Mutations in a minibinder against a Bacteroidota four-helix bundle protein

The target is a four-helix bundle protein from Bacteroidota, or possibly one domain of it: MASIECVEDLQVWQLARDLSFYVKKLTLKGPFLKHFKFSSQITSAAGSTMDNVAEGFERDGNKEFINFLNIAKGSNGEVRSQSYRALDWNYISAEEHEKVLVLTEKLKFKLQGLIRTLKNSGGKGYK

The starting design is a minibinder of 63 residues: MDFDEAEMRAIDRKERSQLPEEYREAFDEVAAESGGFIITAEAYREFVRRMREIRREREAAAQ

Here is the predicted structure of the unmutated complex.
Amino acid sequence: MASIECVEDLQVWQLARDLSFYVKKLTLKGPFLKHFKFSSQITSAAGSTMDNVAEGFERDGNKEFINFLNIAKGSNGEVRSQSYRALDWNYISAEEHEKVLVLTEKLKFKLQGLIRTLKNSGGKGYK
Amino acid sequence: MDFDEAEMRAIDRKERSQLPEEYREAFDEVAAESGGFIITAEAYREFVRRMREIRREREAAAQ
């Protein structure tokens, strides 16, 4: 398995990018696009998921990485919550909403797994 | 199949290819129950449940 040398190698970053791309695509639909404040909010939350993974990766130490991964997990949750509003307001279909749900679920699980891995490696007693 | 569906399936196949070997059977079982791919949140939560069971069993056996 290839080593992790840059942020683009991280599964959580790749999946966050997929989520951000899909969310952006959804916001380009007429009714969704016209609700500027909301479309900006959900796009920003998806981008924050991606960006917090990258920021945590570039900082030194597992504790910093975990902190930013938890922030990313929170932003991912915001996207999931906002997708229900997009559904209720008829900006997206039930099928489109389901795709956001599965992407956020996958990302949540992958973030939890990475955090667990970092906690286990960072529990050496040095802290 | 529309473009969005094909992308979701590609994401699912990529995830499977990156899974540790011990979880792939559970992934494939859930996928088979869900039309060949895990592209709904409900199906994915079921996979996660099974994966956590496998992990717990391995950790218990290692004690």

The site lies on the target's helices. The binder's first helix faces target residues from Gln11 to Lys25, along with Lys99, Val102, Leu103, Lys106 and Lys110. Its third helix runs from target Glu98 past Phe109 to Arg116. Below, mutated residues belong to the binder and the partners they touch to the target. All structures and outcomes come from a model's prediction of the interface and are not measured.

Round 1 changes methionine 8 to valine and arginine 52 to serine. Met8, in the first helix, rests against Lys99, Val102 and Leu103, while Arg52, in the third, hydrogen-bonds to Gln112. By the model, the variant is far less likely to bind than the starting design. It has no reliable placement on the target, perhaps because the shorter side chains cannot reach their partners.

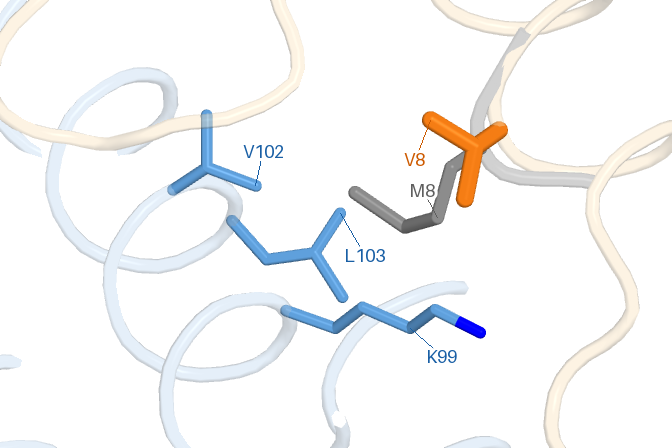
Methionine 8 to valine near target Lys99, Val102 and Leu103, with the old side chain gray, the new one orange and target residues blue. Each close-up shows one of several predicted models, with close polar atoms joined by dashes; the text counts only contacts that most of the models share.

Round 2 changes glutamate 5 to tyrosine and isoleucine 11 to valine, both in the first helix. Glu5 grazes Lys99, and Ile11 lies against Asp18. Binding is predicted to be much less likely. The modelled arrangement is too uncertain to show why.

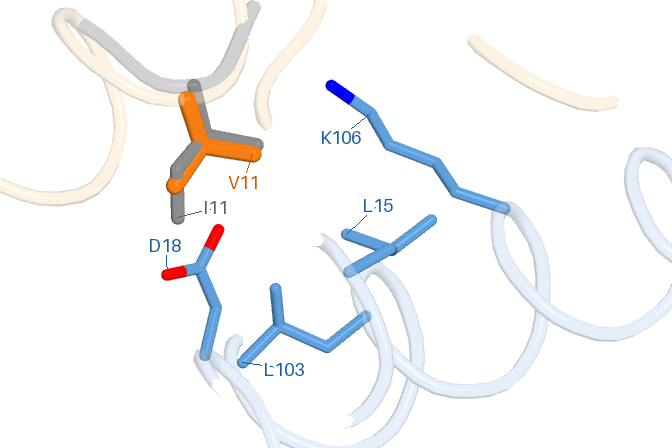
Isoleucine 11 to valine near target Leu15, Asp18, Leu103 and Lys106.

Round 3 changes aspartate 4 and glutamate 15 to glutamine in the same helix. Asp4 forms a salt bridge with Lys25 and touches Tyr22 and Lys99, while Glu15 pairs with Lys106 and Lys110. The model finds this variant far less likely to bind and cannot place it with confidence. Removing two negative charges opposite lysines is a plausible cause.

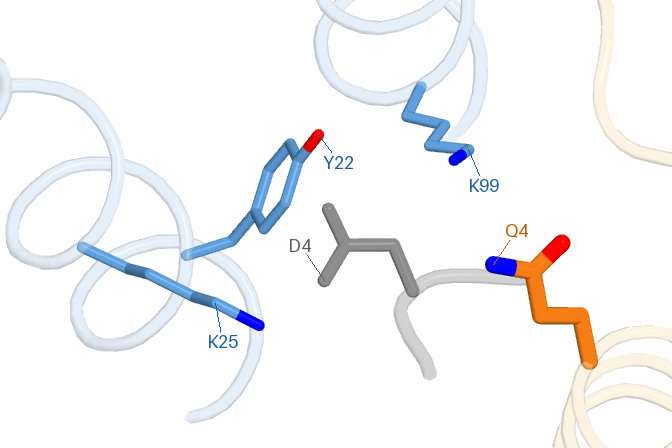
Aspartate 4 to glutamine, overlaid on the earlier pose, with target Tyr22, Lys25 and Lys99.

Round 4 changes leucine 19 to proline and tyrosine 44 to phenylalanine. Leu19, in a loop, brushes Lys110, and Tyr44, in the third helix, sits against Glu105, Lys106 and Phe109. The predicted chance of binding falls sharply, and no dependable complex emerges. Proline may distort the loop, but its effect cannot be separated from that of the lost hydroxyl.

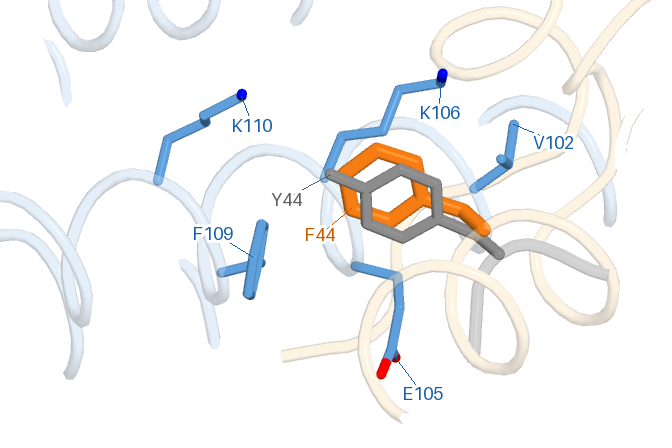
Tyrosine 44 to phenylalanine, overlaid on the earlier pose, with target Glu105, Lys106 and Phe109.

Round 5 changes methionine 8 to arginine and isoleucine 39 to threonine. Met8 covers Lys99, Val102 and Leu103, while Ile39, in a loop, lightly touches Glu98 and Val102. This pair is far less likely to bind, by the model. Its placement is unresolved, though arginine probably suits a nonpolar patch beside a lysine poorly.

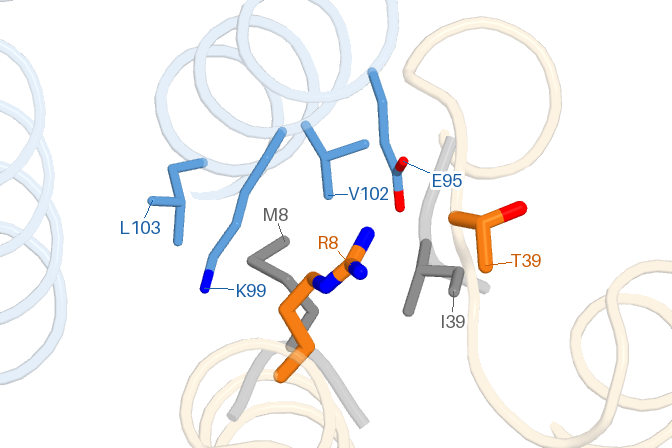
Methionine 8 to arginine and isoleucine 39 to threonine, with target Glu95, Lys99, Val102 and Leu103.

Round 6 changes tyrosine 44 to glutamate and arginine 55 to alanine. Tyr44 contacts Glu105, Lys106 and Phe109, and Arg55, further along the third helix, lies near the similarly charged Arg116. The model rates binding much less likely, so the starting design remains the best so far. No trustworthy geometry results, but trading a ring for an acid beside target Glu105 may outweigh any relief of repulsion.

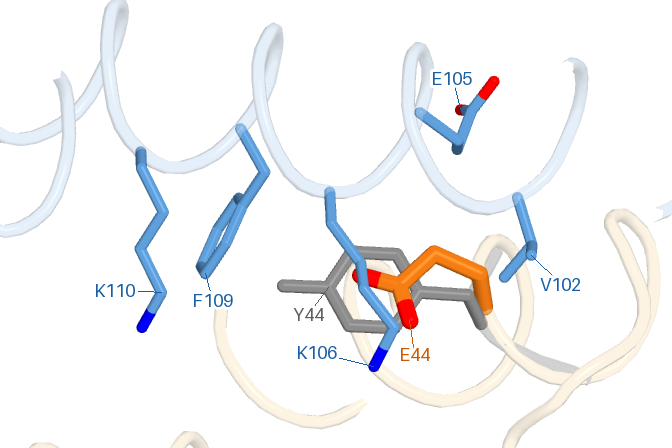
Tyrosine 44 to glutamate, overlaid on the earlier pose, with target Glu105, Lys106 and Phe109.

Round 7 changes lysine 14 to arginine and isoleucine 39 to leucine. Lys14, in the first helix, hydrogen-bonds to Gln14, and Ile39 skims Glu98 and Val102. By the model, the variant is more likely to bind, and both mutations are carried forward. Arg14 forms a salt bridge with Asp18, while Leu39 stays marginal. The new charge pair may explain the gain, although neither mutation is tested alone.

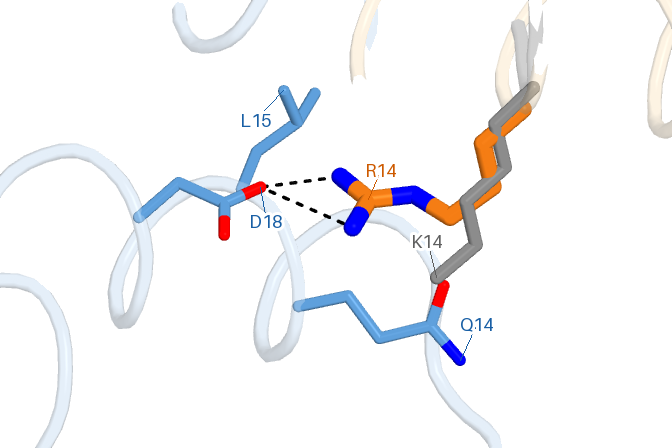
Lysine 14 to arginine near target Gln14, Leu15 and Asp18.

Round 8 changes serine 17 to histidine and tyrosine 44 to isoleucine. Ser17, in the first helix, has no lasting target contact, whereas Tyr44 meets Glu105, Lys106 and Phe109. Predicted binding is far less likely than for the best design so far. His17 finds no steady partner, and Ile44 touches Val102, Glu105 and Lys106 but misses Phe109, suggesting that a ring's reach matters here.

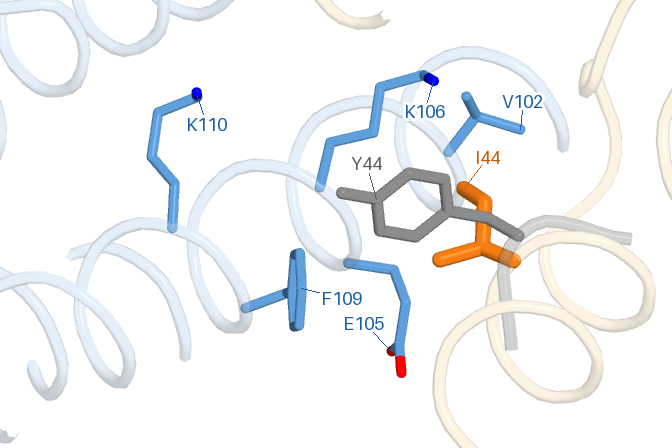
Tyrosine 44 to isoleucine near target Val102, Glu105, Lys106 and Phe109.

Round 9 changes glutamate 15 to lysine and tyrosine 44 to phenylalanine. Glu15 bridges Lys106 and Lys110, and Tyr44 spans Glu105, Lys106 and Phe109. The model makes binding much less likely and leaves the binder's position in doubt. A positive charge facing two target lysines would be expected to repel them.

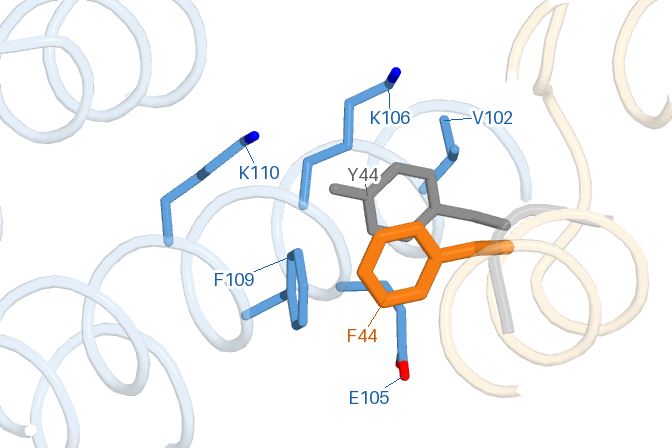
Tyrosine 44 to phenylalanine, overlaid on the earlier pose, with target Lys106, Phe109 and Lys110.

Round 10 changes glutamate 15 to tyrosine and arginine 52 to phenylalanine. Glu15 pairs with the same lysines, and Arg52 hydrogen-bonds to Gln112. Binding becomes far less likely in the prediction. The new contacts cannot be read reliably, but tyrosine cannot replace the salt bridges, nor phenylalanine the hydrogen bond, which may account for the loss.

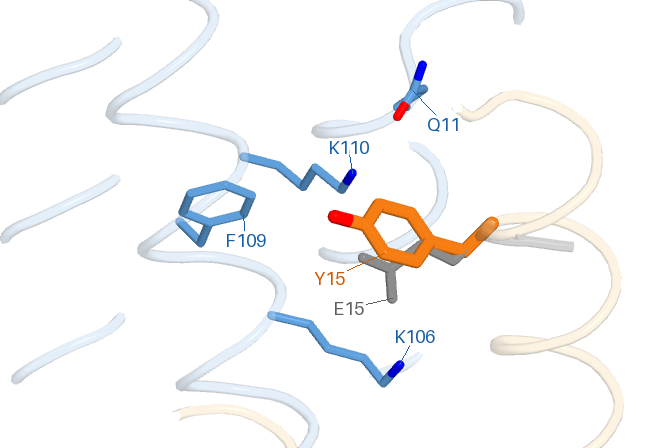
Glutamate 15 to tyrosine, overlaid on the earlier pose, with target Gln11, Lys106, Phe109 and Lys110.

Round 11 changes phenylalanine 3 and isoleucine 11 to leucine. Phe3, early in the first helix, just reaches Lys25 in the best design so far, and Ile11 contacts Asp18 and Leu103. The variant is computed to be far less likely to bind. Leu3 settles against Tyr22, while Leu11 keeps Asp18 but loses Leu103. Isoleucine's shape may matter, as the valine variant also fares poorly, though both carry a second mutation.

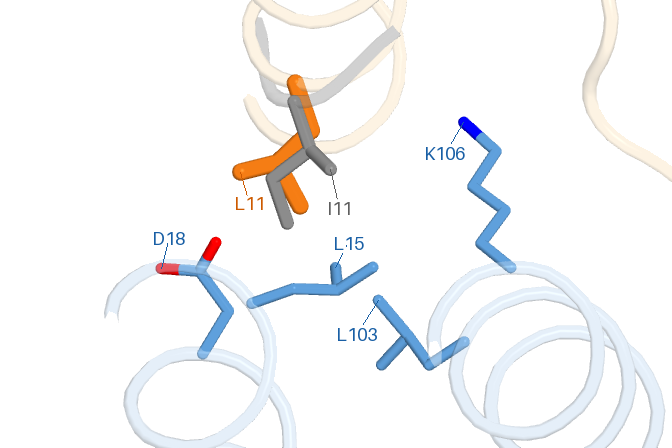
Isoleucine 11 to leucine near target Leu15, Asp18, Leu103 and Lys106.

Round 12 changes glutamate 15 to methionine and tyrosine 44 to phenylalanine. Both original residues touch Lys106, with Glu15 also reaching Lys110 and Tyr44 reaching Glu105 and Phe109. By the model, binding is much less likely. Phe44 keeps the tyrosine's partners, while Met15 lies against Lys106, Phe109 and Lys110 without salt bridges. Nonpolar contact seems a poor substitute for that charge.

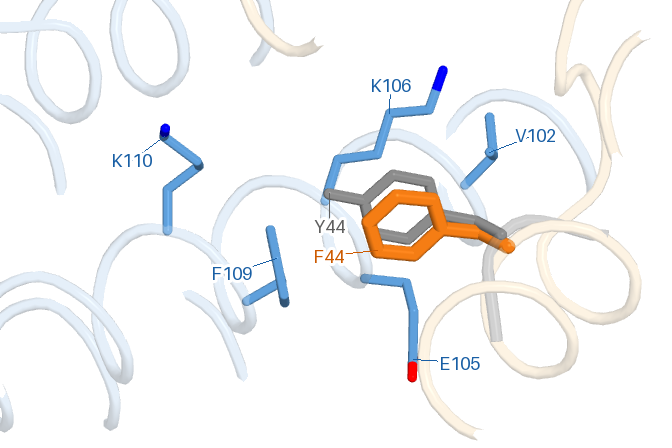
Tyrosine 44 to phenylalanine near target Glu105, Lys106 and Phe109.

Round 13 changes aspartate 12 to asparagine and serine 17 to isoleucine. Asp12, in the first helix, forms a salt bridge with Lys106, and Ser17 has no regular partner. The model judges the variant less likely to bind. Asn12 only grazes Lys106, Ile17 stays unengaged, and binder Glu15 loses its bridge to Lys110. Weaker charge pairing is the likely cause.

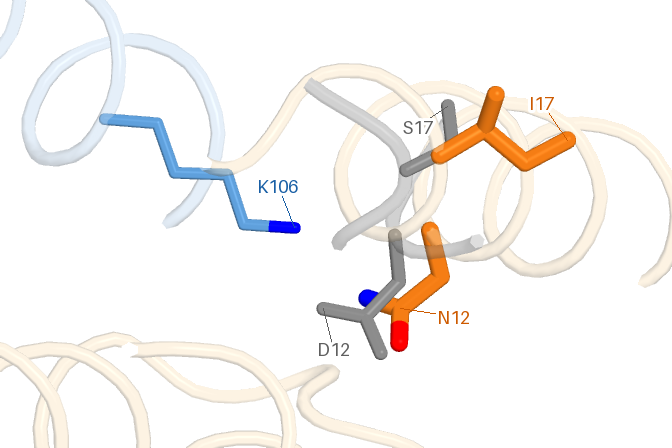
Aspartate 12 to asparagine and serine 17 to isoleucine, with target Lys106.

Round 14 changes aspartate 4 to glutamine and serine 17 to isoleucine. Asp4 touches Tyr22 and Lys99 and pairs with Lys25, while Ser17 holds no target contact. The predicted likelihood of binding drops steeply. Ile17 again finds no partner, and Gln4 gains a hydrogen bond to Tyr22 but lacks the salt bridge. Since round 13 shares Ile17, this replacement of Asp4 appears costlier than that of Asp12.

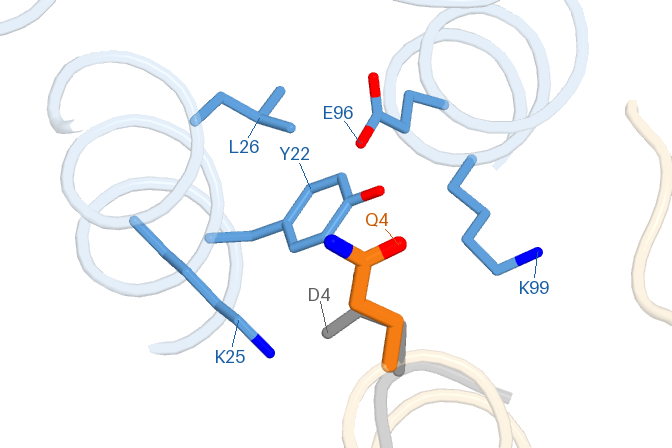
Aspartate 4 to glutamine near target Tyr22, Lys25 and Lys99.

Round 15 changes alanine 41 to arginine and tyrosine 44 to phenylalanine. Ala41, in the third helix, touches Leu101 and makes a backbone hydrogen bond to Glu98, and Tyr44 rests on Glu105, Lys106 and Phe109. The result is less likely to bind, by the model. Both positions keep their partners, and Arg41 adds a salt bridge to Glu98 and contact with Val102 and Glu105. However, it approaches the positive target Arg80, and binder Thr40 and Arg45 lose packing, so repulsion or crowding may be responsible.

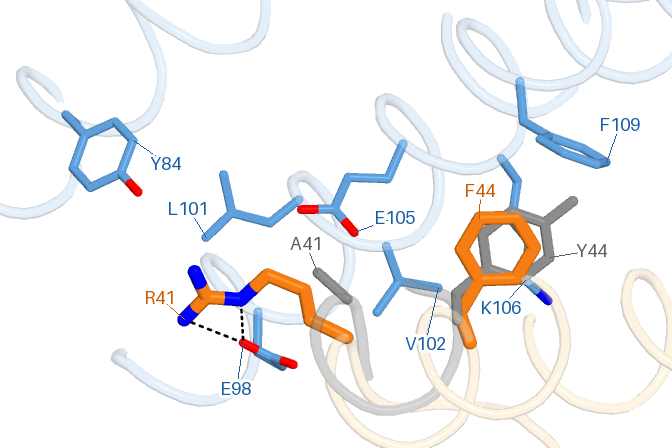
Alanine 41 to arginine and tyrosine 44 to phenylalanine, with target Glu98, Leu101, Glu105 and Phe109.

Round 16 changes tyrosine 44 to phenylalanine and methionine 51 to tyrosine. Both original residues meet Phe109 from the third helix, and Tyr44 also touches Glu105 and Lys106. The model finds the variant far more likely to bind, and both mutations are kept. The new rings retain those partners, while binder Leu19 joins them at Phe109 and binder Gln18 shifts its hydrogen bond from Gln14 to Lys110. Closer enclosure of target Phe109 may explain the gain, which belongs to the pair of mutations.

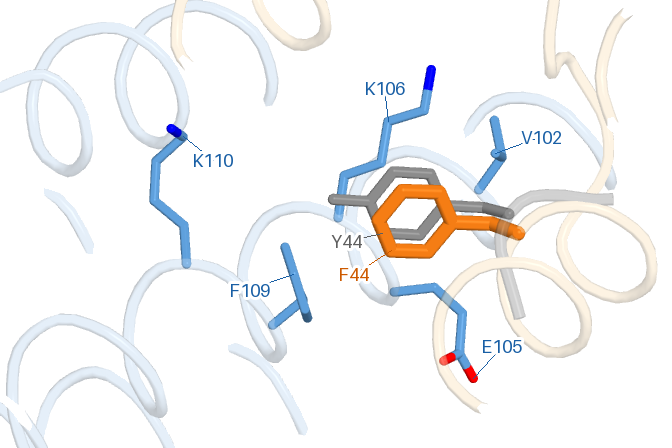
Tyrosine 44 to phenylalanine near target Glu105, Lys106, Phe109 and Lys110.

Round 17 changes glutamate 15 to phenylalanine and tyrosine 51 to methionine. Glu15 now touches Leu15 and pairs with Lys110, and Tyr51 leans on Phe109. Binding is predicted to be far less likely than for the best design so far. Phe15 contacts Lys106, Phe109 and Lys110, and Met51 still reaches Phe109, but binder Gln18 and Arg52 lose their hydrogen bonds. The missing charge and the missing tyrosine ring may both contribute.

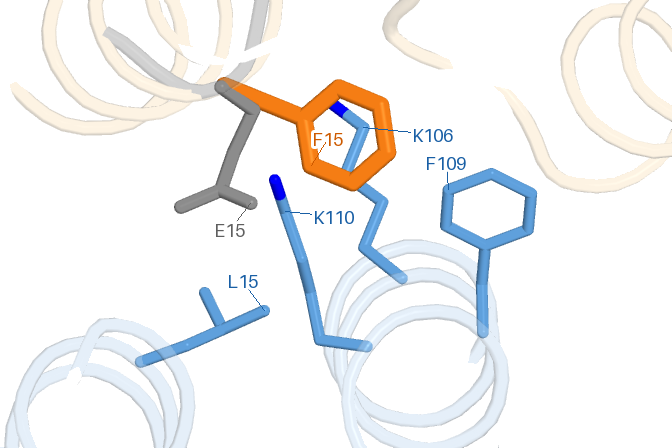
Glutamate 15 to phenylalanine near target Leu15, Lys106, Phe109 and Lys110.

The best design overall comes from round 16, carries Arg14, Leu39, Phe44 and Tyr51, and is predicted to be far more likely to bind than the start: MDFDEAEMRAIDRRERSQLPEEYREAFDEVAAESGGFILTAEAFREFVRRYREIRREREAAAQ

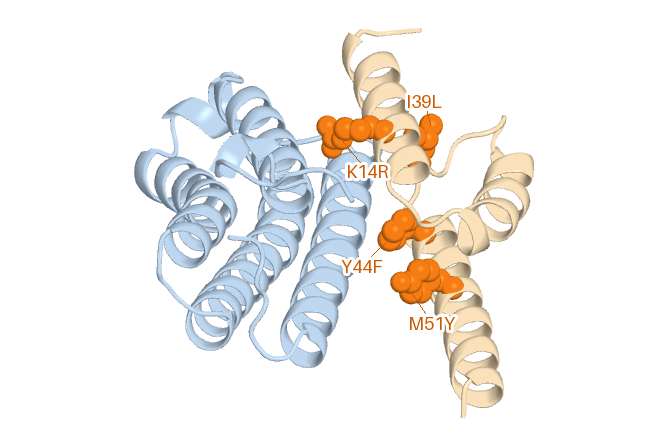
The final complex, with the target pale blue, the binder pale orange and side chains that differ from the start as orange spheres.

Because the mutations come in pairs, preferences at single positions are inferences. On the binder's first helix, the predictions favor acids at positions 4, 12 and 15, facing target Lys25, Lys106 and Lys110, and arginine at 14, facing target Asp18. They also favor keeping the nonpolar Met8 and Ile11 over target Leu103. On the third helix, they favor aromatic rings at 44 and 51, which gather around target Phe109 with binder Leu19, Phe47 and Val48, as well as a small residue at 41 and an arginine at 52 that reaches target Gln112. They disfavor neutralizing or reversing those acids, placing arginine at 8 or 41, and giving up the ring at 44.